# Side-chain replacements in an antibody against an archaeal GIY-YIG nuclease family protein

The starting design is an antibody Fv whose heavy chain (HC) sits mainly against a loop of the target, while its light chain (LC) lies along the adjoining helix. The target is an archaeal GIY-YIG nuclease family protein, possibly a single domain of it. All structures and effects on binding here are computed predictions, not measurements.

Target sequence: MEKDEIIKEIENRVNSAKEKKYTIWTIGITDNLKRRKKEHDNPKHWKDWKADTEEIARNVEKHFLDKRMKGDTGGGDTPNYVYIF

Starting design: VH: DVQLQESGPSLVKPSQTLSLTCSVTGDSITADNWSWIRKFPGNRLEYMGYVSYDGKTHYNPSLKSRISITRDTSKNQYYLDLNSVTTEDTATYYCANERMYYWGQGTLVTVSA VL: DIVLTQSPATLSVTPGNSVSLSCRASQSIFDFLHWYQQKSHESPRLLIKYANERASGIPSRFSGSGSGTDFTLSINSVETEDFGMYFCQQFKKKHFTFGGGTKLEIK

Predicted complex (target, then binder):
Amino acid sequence: MEKDEIIKEIENRVNSAKEKKYTIWTIGITDNLKRRKKEHDNPKHWKDWKADTEEIARNVEKHFLDKRMKGDTGGGDTPNYVYIF
Amino acid sequence: DVQLQESGPSLVKPSQTLSLTCSVTGDSITADNWSWIRKFPGNRLEYMGYVSYDGKTHYNPSLKSRISITRDTSKNQYYLDLNSVTTEDTATYYCANERMYYWGQGTLVTVSA
Amino acid sequence: DIVLTQSPATLSVTPGNSVSLSCRASQSIFDFLHWYQQKSHESPRLLIKYANERASGIPSRFSGSGSGTDFTLSINSVETEDFGMYFCQQFKKKHFTFGGGTKLEIK
């Protein structure tokens, strides 16, 4: 998926929650969805998307970290998945 | 507005532990990731490590055996402990948020016998 | 580790002239590079975020360019208040690293 497609999907999910705040969400990127989900203790509201490139995944993460979602900057190896929960 | 202030001793003896506190106001320390950076004489900056919003840490590999970064969410503070210091650890120490938008004033720590 | 190499180490300039400062990364960091200014007795000040975005309150004479491994900080018409140290920093890979700095001084 392209950067703007993933951003739109994440915005739709944020806006459909009862509390329309970025600060209640966690965002991350990974090359291994199963391992990372387990590391976060298998969250119920997990959603993920495959970015076409690592650069897209990192730029989507950057976009939402700047909007004050929880998460780390600059984490991981060569990740191409974006996830929120 | 987020503000950070370093505090701790300005003089530490070799082989002791250097311990610093960063007090954060204007935001909860659970809402961001928080860093320690130092500037050596000669103007070289070194990123030391951070504690994340969820309490996990990441350290500079060259310091990993000596560094500990911890936090107390009830006091809205986070801490640096650097063990077994030498005169080469003499530097100005800064706390900052991970994105480096907010910095403390810095505190000079001298390691001397 | 991602090594950032800044050049030149020292740059002497007459106020009113323009300069360019270089930062080179040992591997691609995309646009995950910040530029800082540090004047004597001050904390570092963010100038440019993500390679080319001016931070709030930074004069338009400062600009950043580049991506991947080669980055440039440009200062048009240097003013006397601009003298000091300039650092780049990468945020792409954990264990963030700084460049060695460029000292901008009066000629």

Numbering runs sequentially along each chain and follows no antibody scheme. On the target helix, LC Phe30 rests against Glu54, Glu55 and Arg58, and LC Phe32 against Arg58 and Lys62. In the target loop, Lys70 and Gly71 lie against HC Tyr53, Arg68 pairs with HC Asp27, and Asp72 is surrounded by residues from both chains. Each candidate is made from the baseline, the best design so far, and compared with it.

## HC Asn33→Glu

What happens when a neutral amide in CDR-H1 becomes a longer acid?

Result: The replacement is predicted to be strongly deleterious and is dropped. HC Asn33 hydrogen-bonds to target Asp72 and the backbone of Gly71. The candidate cannot be placed reliably on the target, so its contacts are unknown, but repulsion between glutamate and Asp72 is a plausible cause.

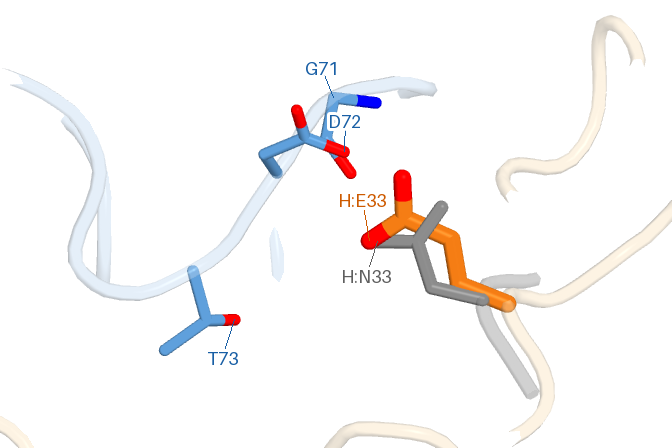
HC Asn33→Glu laid onto the baseline pose, with the old side chain gray, the new one orange, and target Gly71, Asp72 and Thr73 blue. Here and below, any dashes link polar atoms that lie close in one sampled model; the text counts only contacts that most of the models share.

## LC Phe30→His

How does a smaller, more polar ring fare in CDR-L1?

Result: This candidate scores far below the baseline, so phenylalanine stays. LC Phe30 lies across target Glu54, Glu55 and Arg58, and no dependable pose emerges with histidine. These charged residues have hydrocarbon stems, which probably suit a nonpolar ring better.

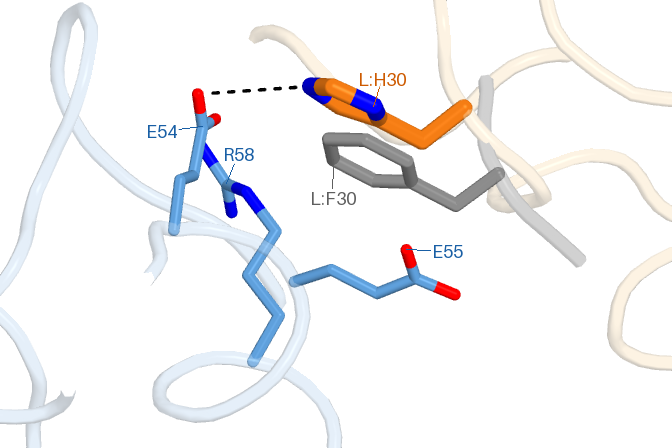
LC Phe30→His beside target Glu54, Glu55 and Arg58.

## LC Lys92→Val and LC Lys94→His

What follows from replacing both of these CDR-L3 lysines?

Result: The pair is predicted to be neutral, and the baseline stands. LC Val92 gives up the lysine's salt bridge to target Glu54 but keeps the packing and backbone hydrogen bond with Arg58. LC His94 trades a salt bridge to target Asp72 for a hydrogen bond to the Thr73 backbone and contact with Gly74. Either the bridges contribute little or the new contacts compensate.

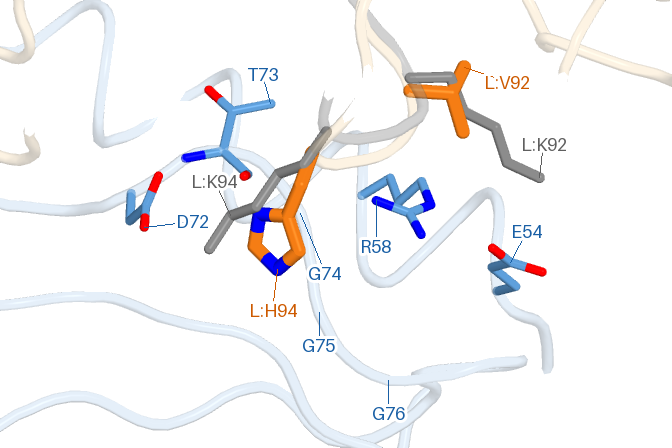
LC Lys92→Val and Lys94→His with target Glu54, Arg58 and Asp72 through Gly76.

## HC Tyr53→Trp

What does a larger aromatic side chain do in CDR-H2?

Result: The candidate scores about level with the baseline and is not adopted. Tryptophan covers target Lys70 and Gly71 as tyrosine does. Glycine leaves the backbone exposed to a flat ring, and either ring apparently serves.

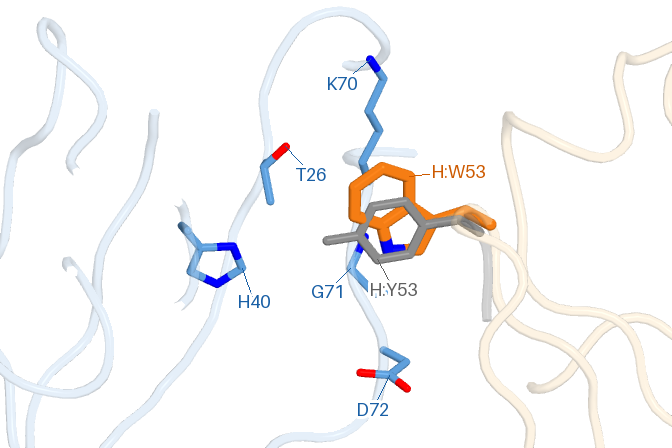
HC Tyr53→Trp near target Thr26, Lys70 and Gly71.

## HC Asp32→Asn and LC Asp31→Gln

How does the design respond when acids in CDR-H1 and CDR-L1 become amides?

Result: It is expected to be a stronger binder and becomes the baseline. HC residue 32 only grazes target Arg68, before and after. LC residue 31 exchanges its salt bridge to target Lys62 for a hydrogen bond to Asn59. New packing also appears between LC Phe32 and target Asn59, LC Phe91 and target Lys62, and LC Lys94 and target Thr73. A closer fit may outweigh the lost bridge, though neither replacement can be credited alone.

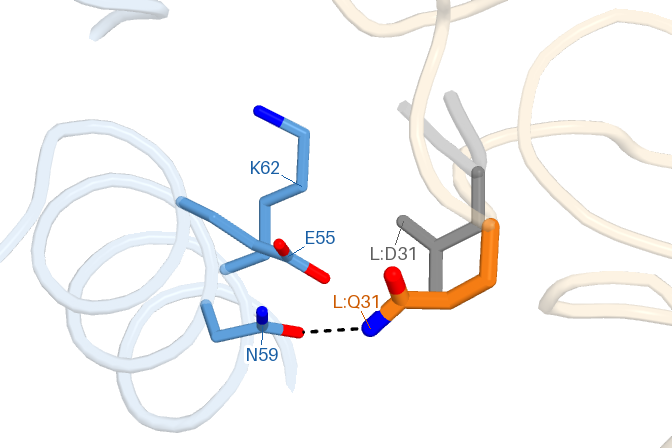
LC Asp31→Gln with target Glu55, Asn59 and Lys62.

## HC Tyr50→Glu and LC Lys93→Gln

What comes of an acid in CDR-H2 together with an amide in CDR-L3?

Result: The predicted effect is neutral, and neither is kept. HC Tyr50 packs against target Asp72, whereas glutamate puts a like charge beside it. A new hydrogen bond from HC Ser52 to Asp72 may offset that cost. LC residue 93 remains at the fringe of target Arg58 and Thr73.

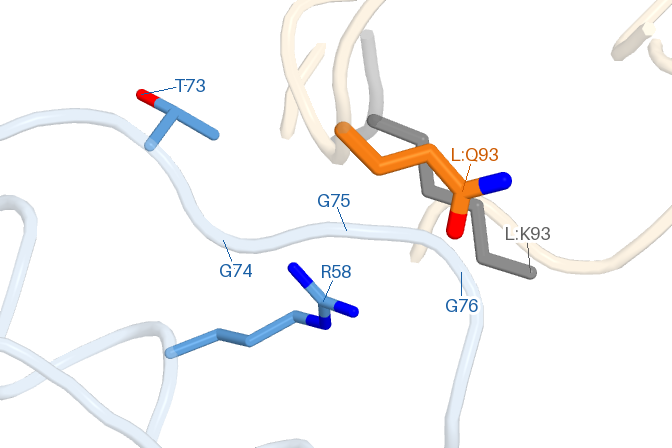
LC Lys93→Gln near target Arg58 and Thr73 through Gly76.

## HC Tyr53→Pro

How does proline compare with tyrosine in CDR-H2?

Result: It is far inferior by the score, and tyrosine remains. The ring that covers target Lys70 and Gly71 is gone, and the modelled complex is too uncertain to interpret. Proline also restricts the backbone, so it may distort the binder's loop.

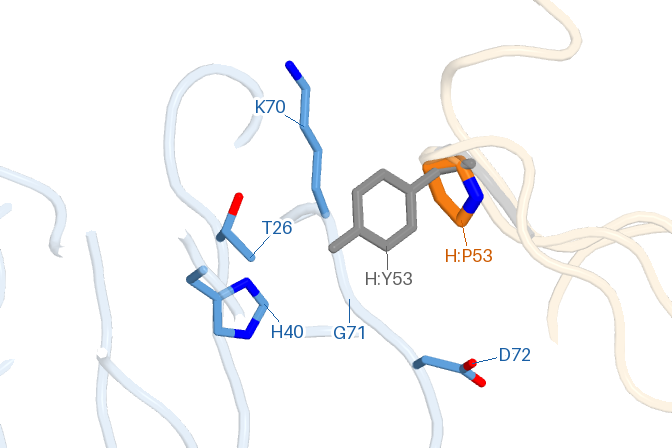
HC Tyr53→Pro laid onto the baseline pose near target Thr26, Lys70 and Gly71.

## HC Glu98→Arg

What does reversing a charge in CDR-H3 do?

Result: The candidate is expected to be a weaker binder and is set aside. Locally the change looks attractive, since a like-charge approach to target Asp72 becomes a salt bridge, and LC Glu53 gains a bridge to target Lys62. However, LC Phe32 loses its packing against target Asn59 and Lys62, and LC Tyr50 its hydrogen bond to target Asp66. Accommodating arginine may disturb the fit along the helix.

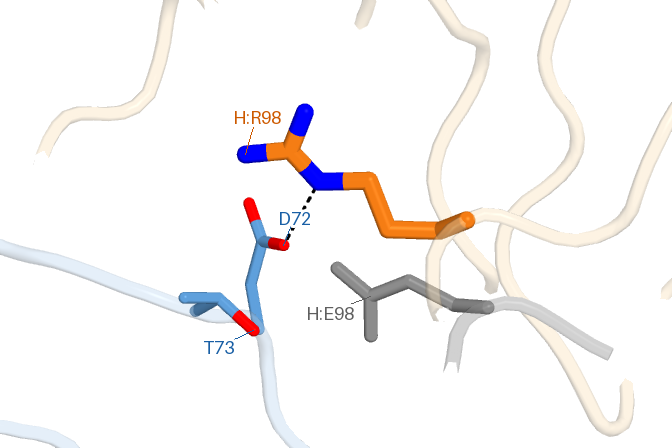
HC Glu98→Arg beside target Asp72 and Thr73.

## LC Phe91→Gln

What happens when a CDR-L3 ring becomes a flexible amide?

Result: The replacement is predicted to be beneficial and joins the baseline. LC Phe91 meets target Lys62 through packing and a backbone hydrogen bond, while glutamine merely brushes Thr73. Elsewhere, HC Glu98 gains a hydrogen bond to the target Thr73 backbone and LC Glu53 a salt bridge to Lys62, although LC Tyr50 loses its hold on target Asp66. The benefit seems indirect, perhaps from neighbours settling differently.

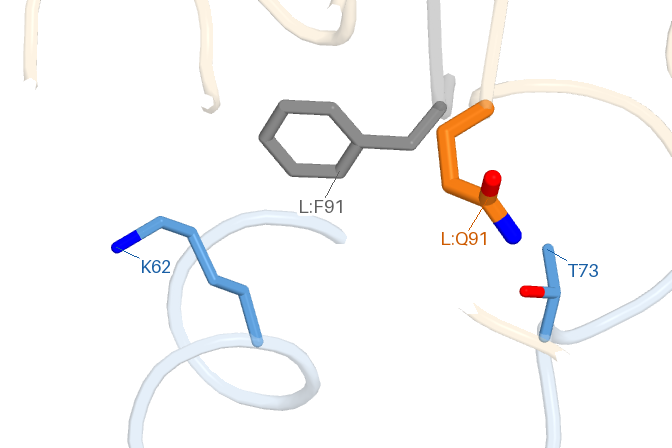
LC Phe91→Gln with target Lys62 and Thr73.

## LC Phe96→Tyr

What is the effect of adding a hydroxyl to this CDR-L3 ring?

Result: The score is essentially unchanged, so phenylalanine is retained. Packing against target Thr73 gives way to a hydrogen bond with it. That bond may only repay the cost of taking the hydroxyl out of water.

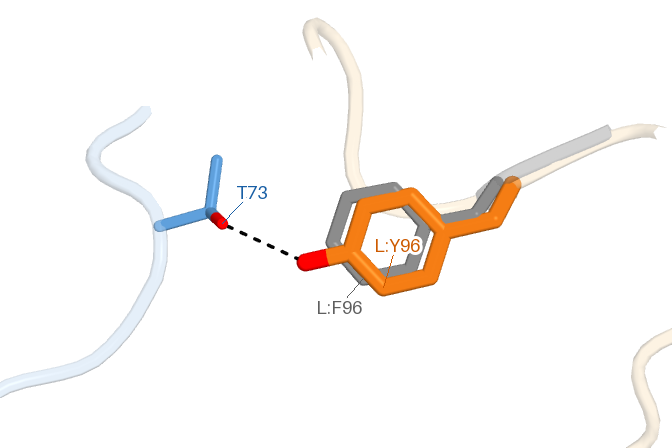
LC Phe96→Tyr beside target Thr73.

## HC Met100→Gly and LC Phe96→Tyr

How does the same tyrosine fare alongside a glycine in CDR-H3?

Result: The pair scores below the baseline and is discarded. LC Tyr96 again hydrogen-bonds to target Thr73, and HC residue 100 has no lasting target contact in either form. HC His58 gains a hydrogen bond to target Asp72, while LC Glu53 nears the like-charged target Asp66. Because the tyrosine alone is neutral, suspicion falls on glycine, which may leave CDR-H3 less well supported.

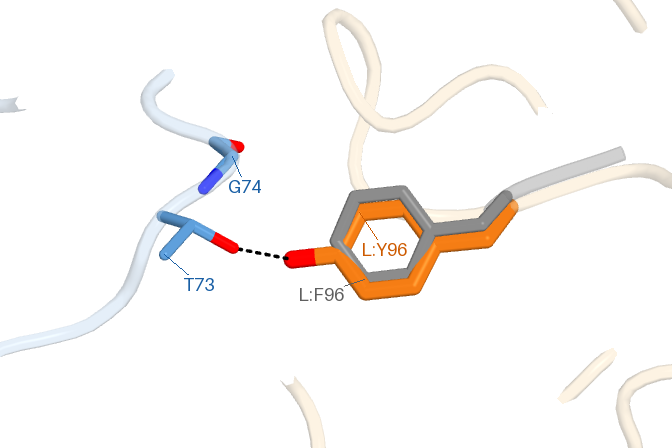
LC Phe96→Tyr with target Thr73 and Gly74.

## HC Tyr53→Glu

What does an acid do in place of this CDR-H2 ring?

Result: It is predicted to be deleterious, leaving the baseline unchanged. Glutamate still reaches target Lys70 but no longer covers Gly71, and HC Asp27 loses its salt bridge to target Arg68. New contacts from HC Arg99 and LC Gln91 to target Thr73, and from LC Lys92 to the target Gly75 backbone, apparently do not compensate.

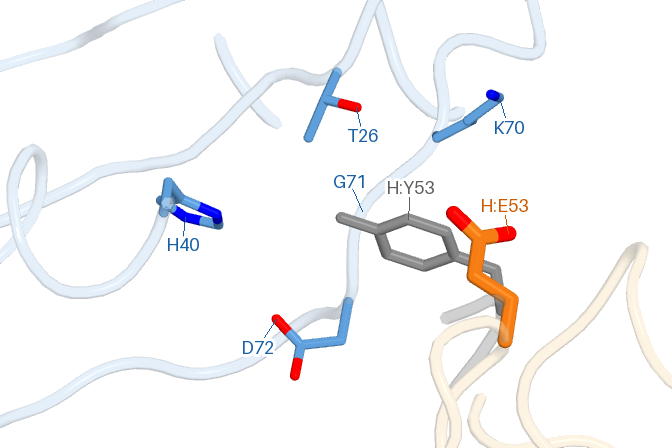
HC Tyr53→Glu near target Lys70, Gly71 and Asp72.

## HC Asn33→Ser and LC Gln31→Ser

What follows when amides in CDR-H1 and CDR-L1 shrink to serine?

Result: This candidate is superior by the score, and both serines are carried forward. HC Ser33 gives up the hydrogen bond to the target Gly71 backbone, LC Ser31 gives up the one to Asn59, and LC Phe32 leaves target Lys62. In return, HC Ser52 hydrogen-bonds to target Asp72, LC Gln91 does so to Thr73, and HC Tyr53 reaches Thr26. Smaller side chains may let their neighbours approach, but the two replacements' effects cannot be separated.

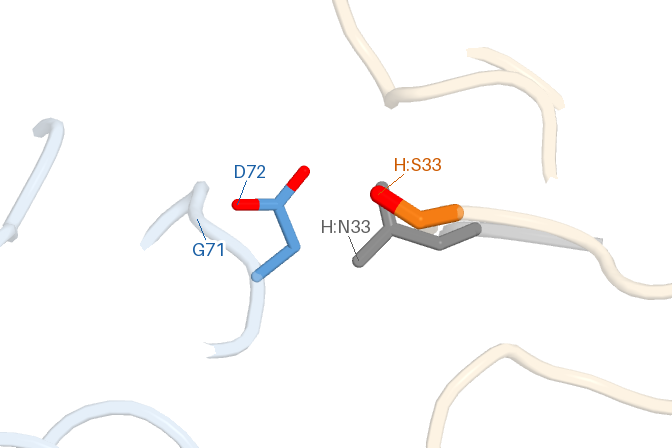
HC Asn33→Ser beside target Gly71 and Asp72.

## HC Glu98→Arg and LC Gln91→Gly

How does arginine in CDR-H3 behave when paired with glycine in CDR-L3?

Result: A weaker binder is expected, and the baseline holds. HC Glu98 packs against target Asp72 and, like LC Gln91, hydrogen-bonds to Thr73. Their replacements hardly engage that loop. The links from HC Asp27 to target Arg68 and from HC Tyr50 to Asp72 lose their salt bridge and hydrogen bond, respectively. Arginine's earlier result suggests that it contributes to the decline, while glycine's share is unknown.

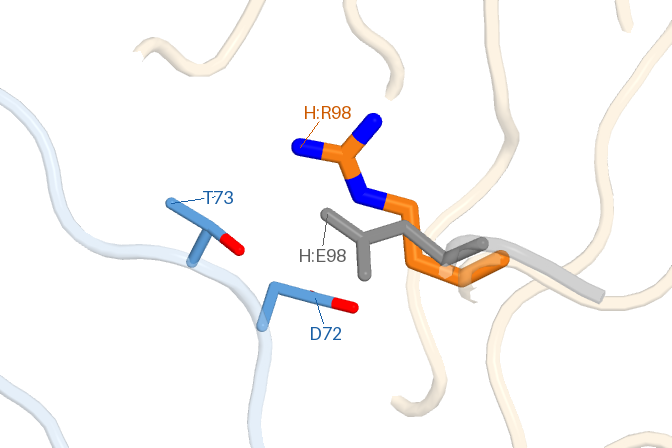
HC Glu98→Arg with target Asp72 and Thr73.

## HC Tyr53→Ser

What happens if this CDR-H2 position keeps a hydroxyl without the ring?

Result: Serine scores below tyrosine and is not kept. Tyrosine spans target Thr26, Lys70 and Gly71, whereas serine scarcely reaches the latter two. The neighbouring HC Ser52 also loses its hydrogen bond to target Asp72. The ring's broad surface appears to be what matters.

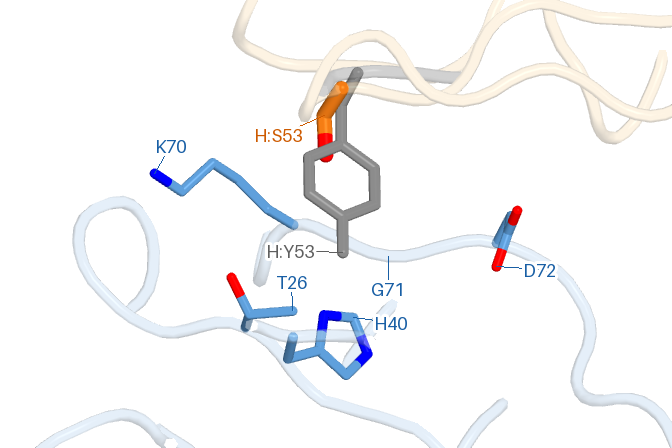
HC Tyr53→Ser near target Thr26, Lys70 and Gly71.

## HC Tyr53→Leu and LC Lys92→Glu

What comes of an aliphatic residue in CDR-H2 plus a charge reversal in CDR-L3?

Result: The combination is predicted to be strongly deleterious and is dropped. Of tyrosine's target partners, HC Leu53 retains only Gly71. LC Glu92 keeps the lysine's contacts with target Arg58 and adds a salt bridge to it, but sits near the like-charged Glu54. The HC also loses its bridge to target Arg68 and hydrogen bonds to Asp72. Either replacement, or both, could be responsible.

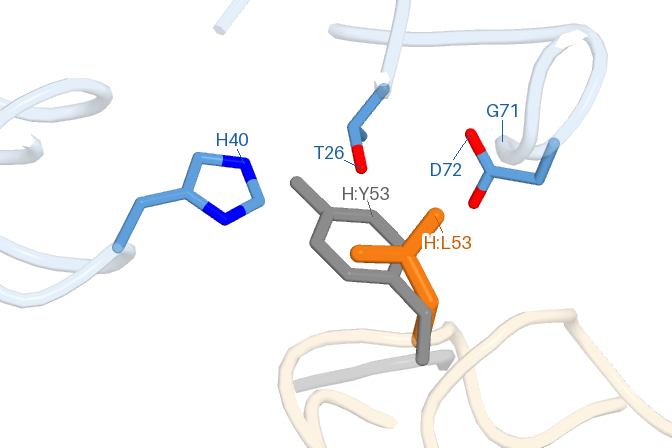
HC Tyr53→Leu, with the baseline laid onto the candidate's pose, near target Thr26, His40, Gly71 and Asp72.

## HC Ser33→Thr and LC Phe32→Gln

How do an extra methyl in CDR-H1 and an amide in CDR-L1 affect the design?

Result: The candidate scores far below the baseline and is not adopted. HC Thr33, like serine, only skims target Gly71 and Asp72. LC Gln32 keeps the ring's contact with target Arg58 but loses Asn59, and LC Lys94 approaches the like-charged target Arg36. Lost aromatic packing may contribute, but these modest shifts do not fully explain so large a drop.

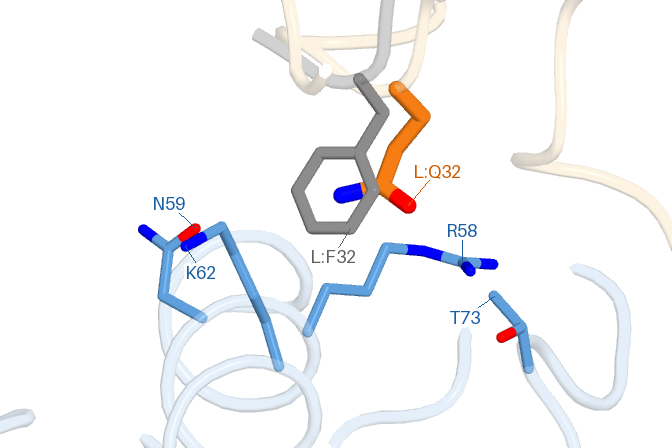
LC Phe32→Gln with target Arg58, Asn59, Lys62 and Thr73.

## The final design

The best design overall is: VH: DVQLQESGPSLVKPSQTLSLTCSVTGDSITANSWSWIRKFPGNRLEYMGYVSYDGKTHYNPSLKSRISITRDTSKNQYYLDLNSVTTEDTATYYCANERMYYWGQGTLVTVSA VL: DIVLTQSPATLSVTPGNSVSLSCRASQSIFSFLHWYQQKSHESPRLLIKYANERASGIPSRFSGSGSGTDFTLSINSVETEDFGMYFCQQQKKKHFTFGGGTKLEIK

It carries HC Asp32→Asn, HC Asn33→Ser, LC Asp31→Ser (by way of glutamine) and LC Phe91→Gln. It scores far above the starting design, and its interface is predicted with confidence.

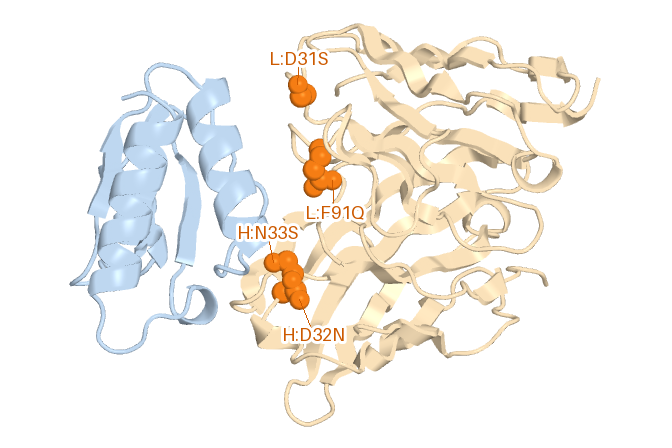
The final complex, with the target pale blue, the binder pale orange, and side chains that differ from the start as orange spheres.

## What this target wants from a binder

The predictions favor aromatic rings on both the target's loop and its helix. HC position 53, over target Thr26, Lys70 and Gly71, does best with tyrosine or tryptophan. Along the helix, phenylalanine is preferred at LC 30 and probably at LC 32, which is changed only as part of a pair.

Around target Asp72 and Thr73, they favor hydrogen bonds, supplied by HC Tyr50, Ser52 and Glu98 and by LC Gln91 and Lys94, although HC 50 and LC 94 tolerate change in the pairs tried. Serines at HC 33 and LC 31 are favored together. Salt bridges join HC Asp27 to target Arg68, HC Arg99 to target Asp66 and LC Glu53 to target Lys62, but none of these is tested directly.

The predictions disfavor glutamate at HC 33, non-aromatic residues at HC 53, arginine at HC 98, histidine at LC 30 and probably glycine at HC 100. On this charged surface, they appear to reward the fit of the surrounding loops more than an added salt bridge.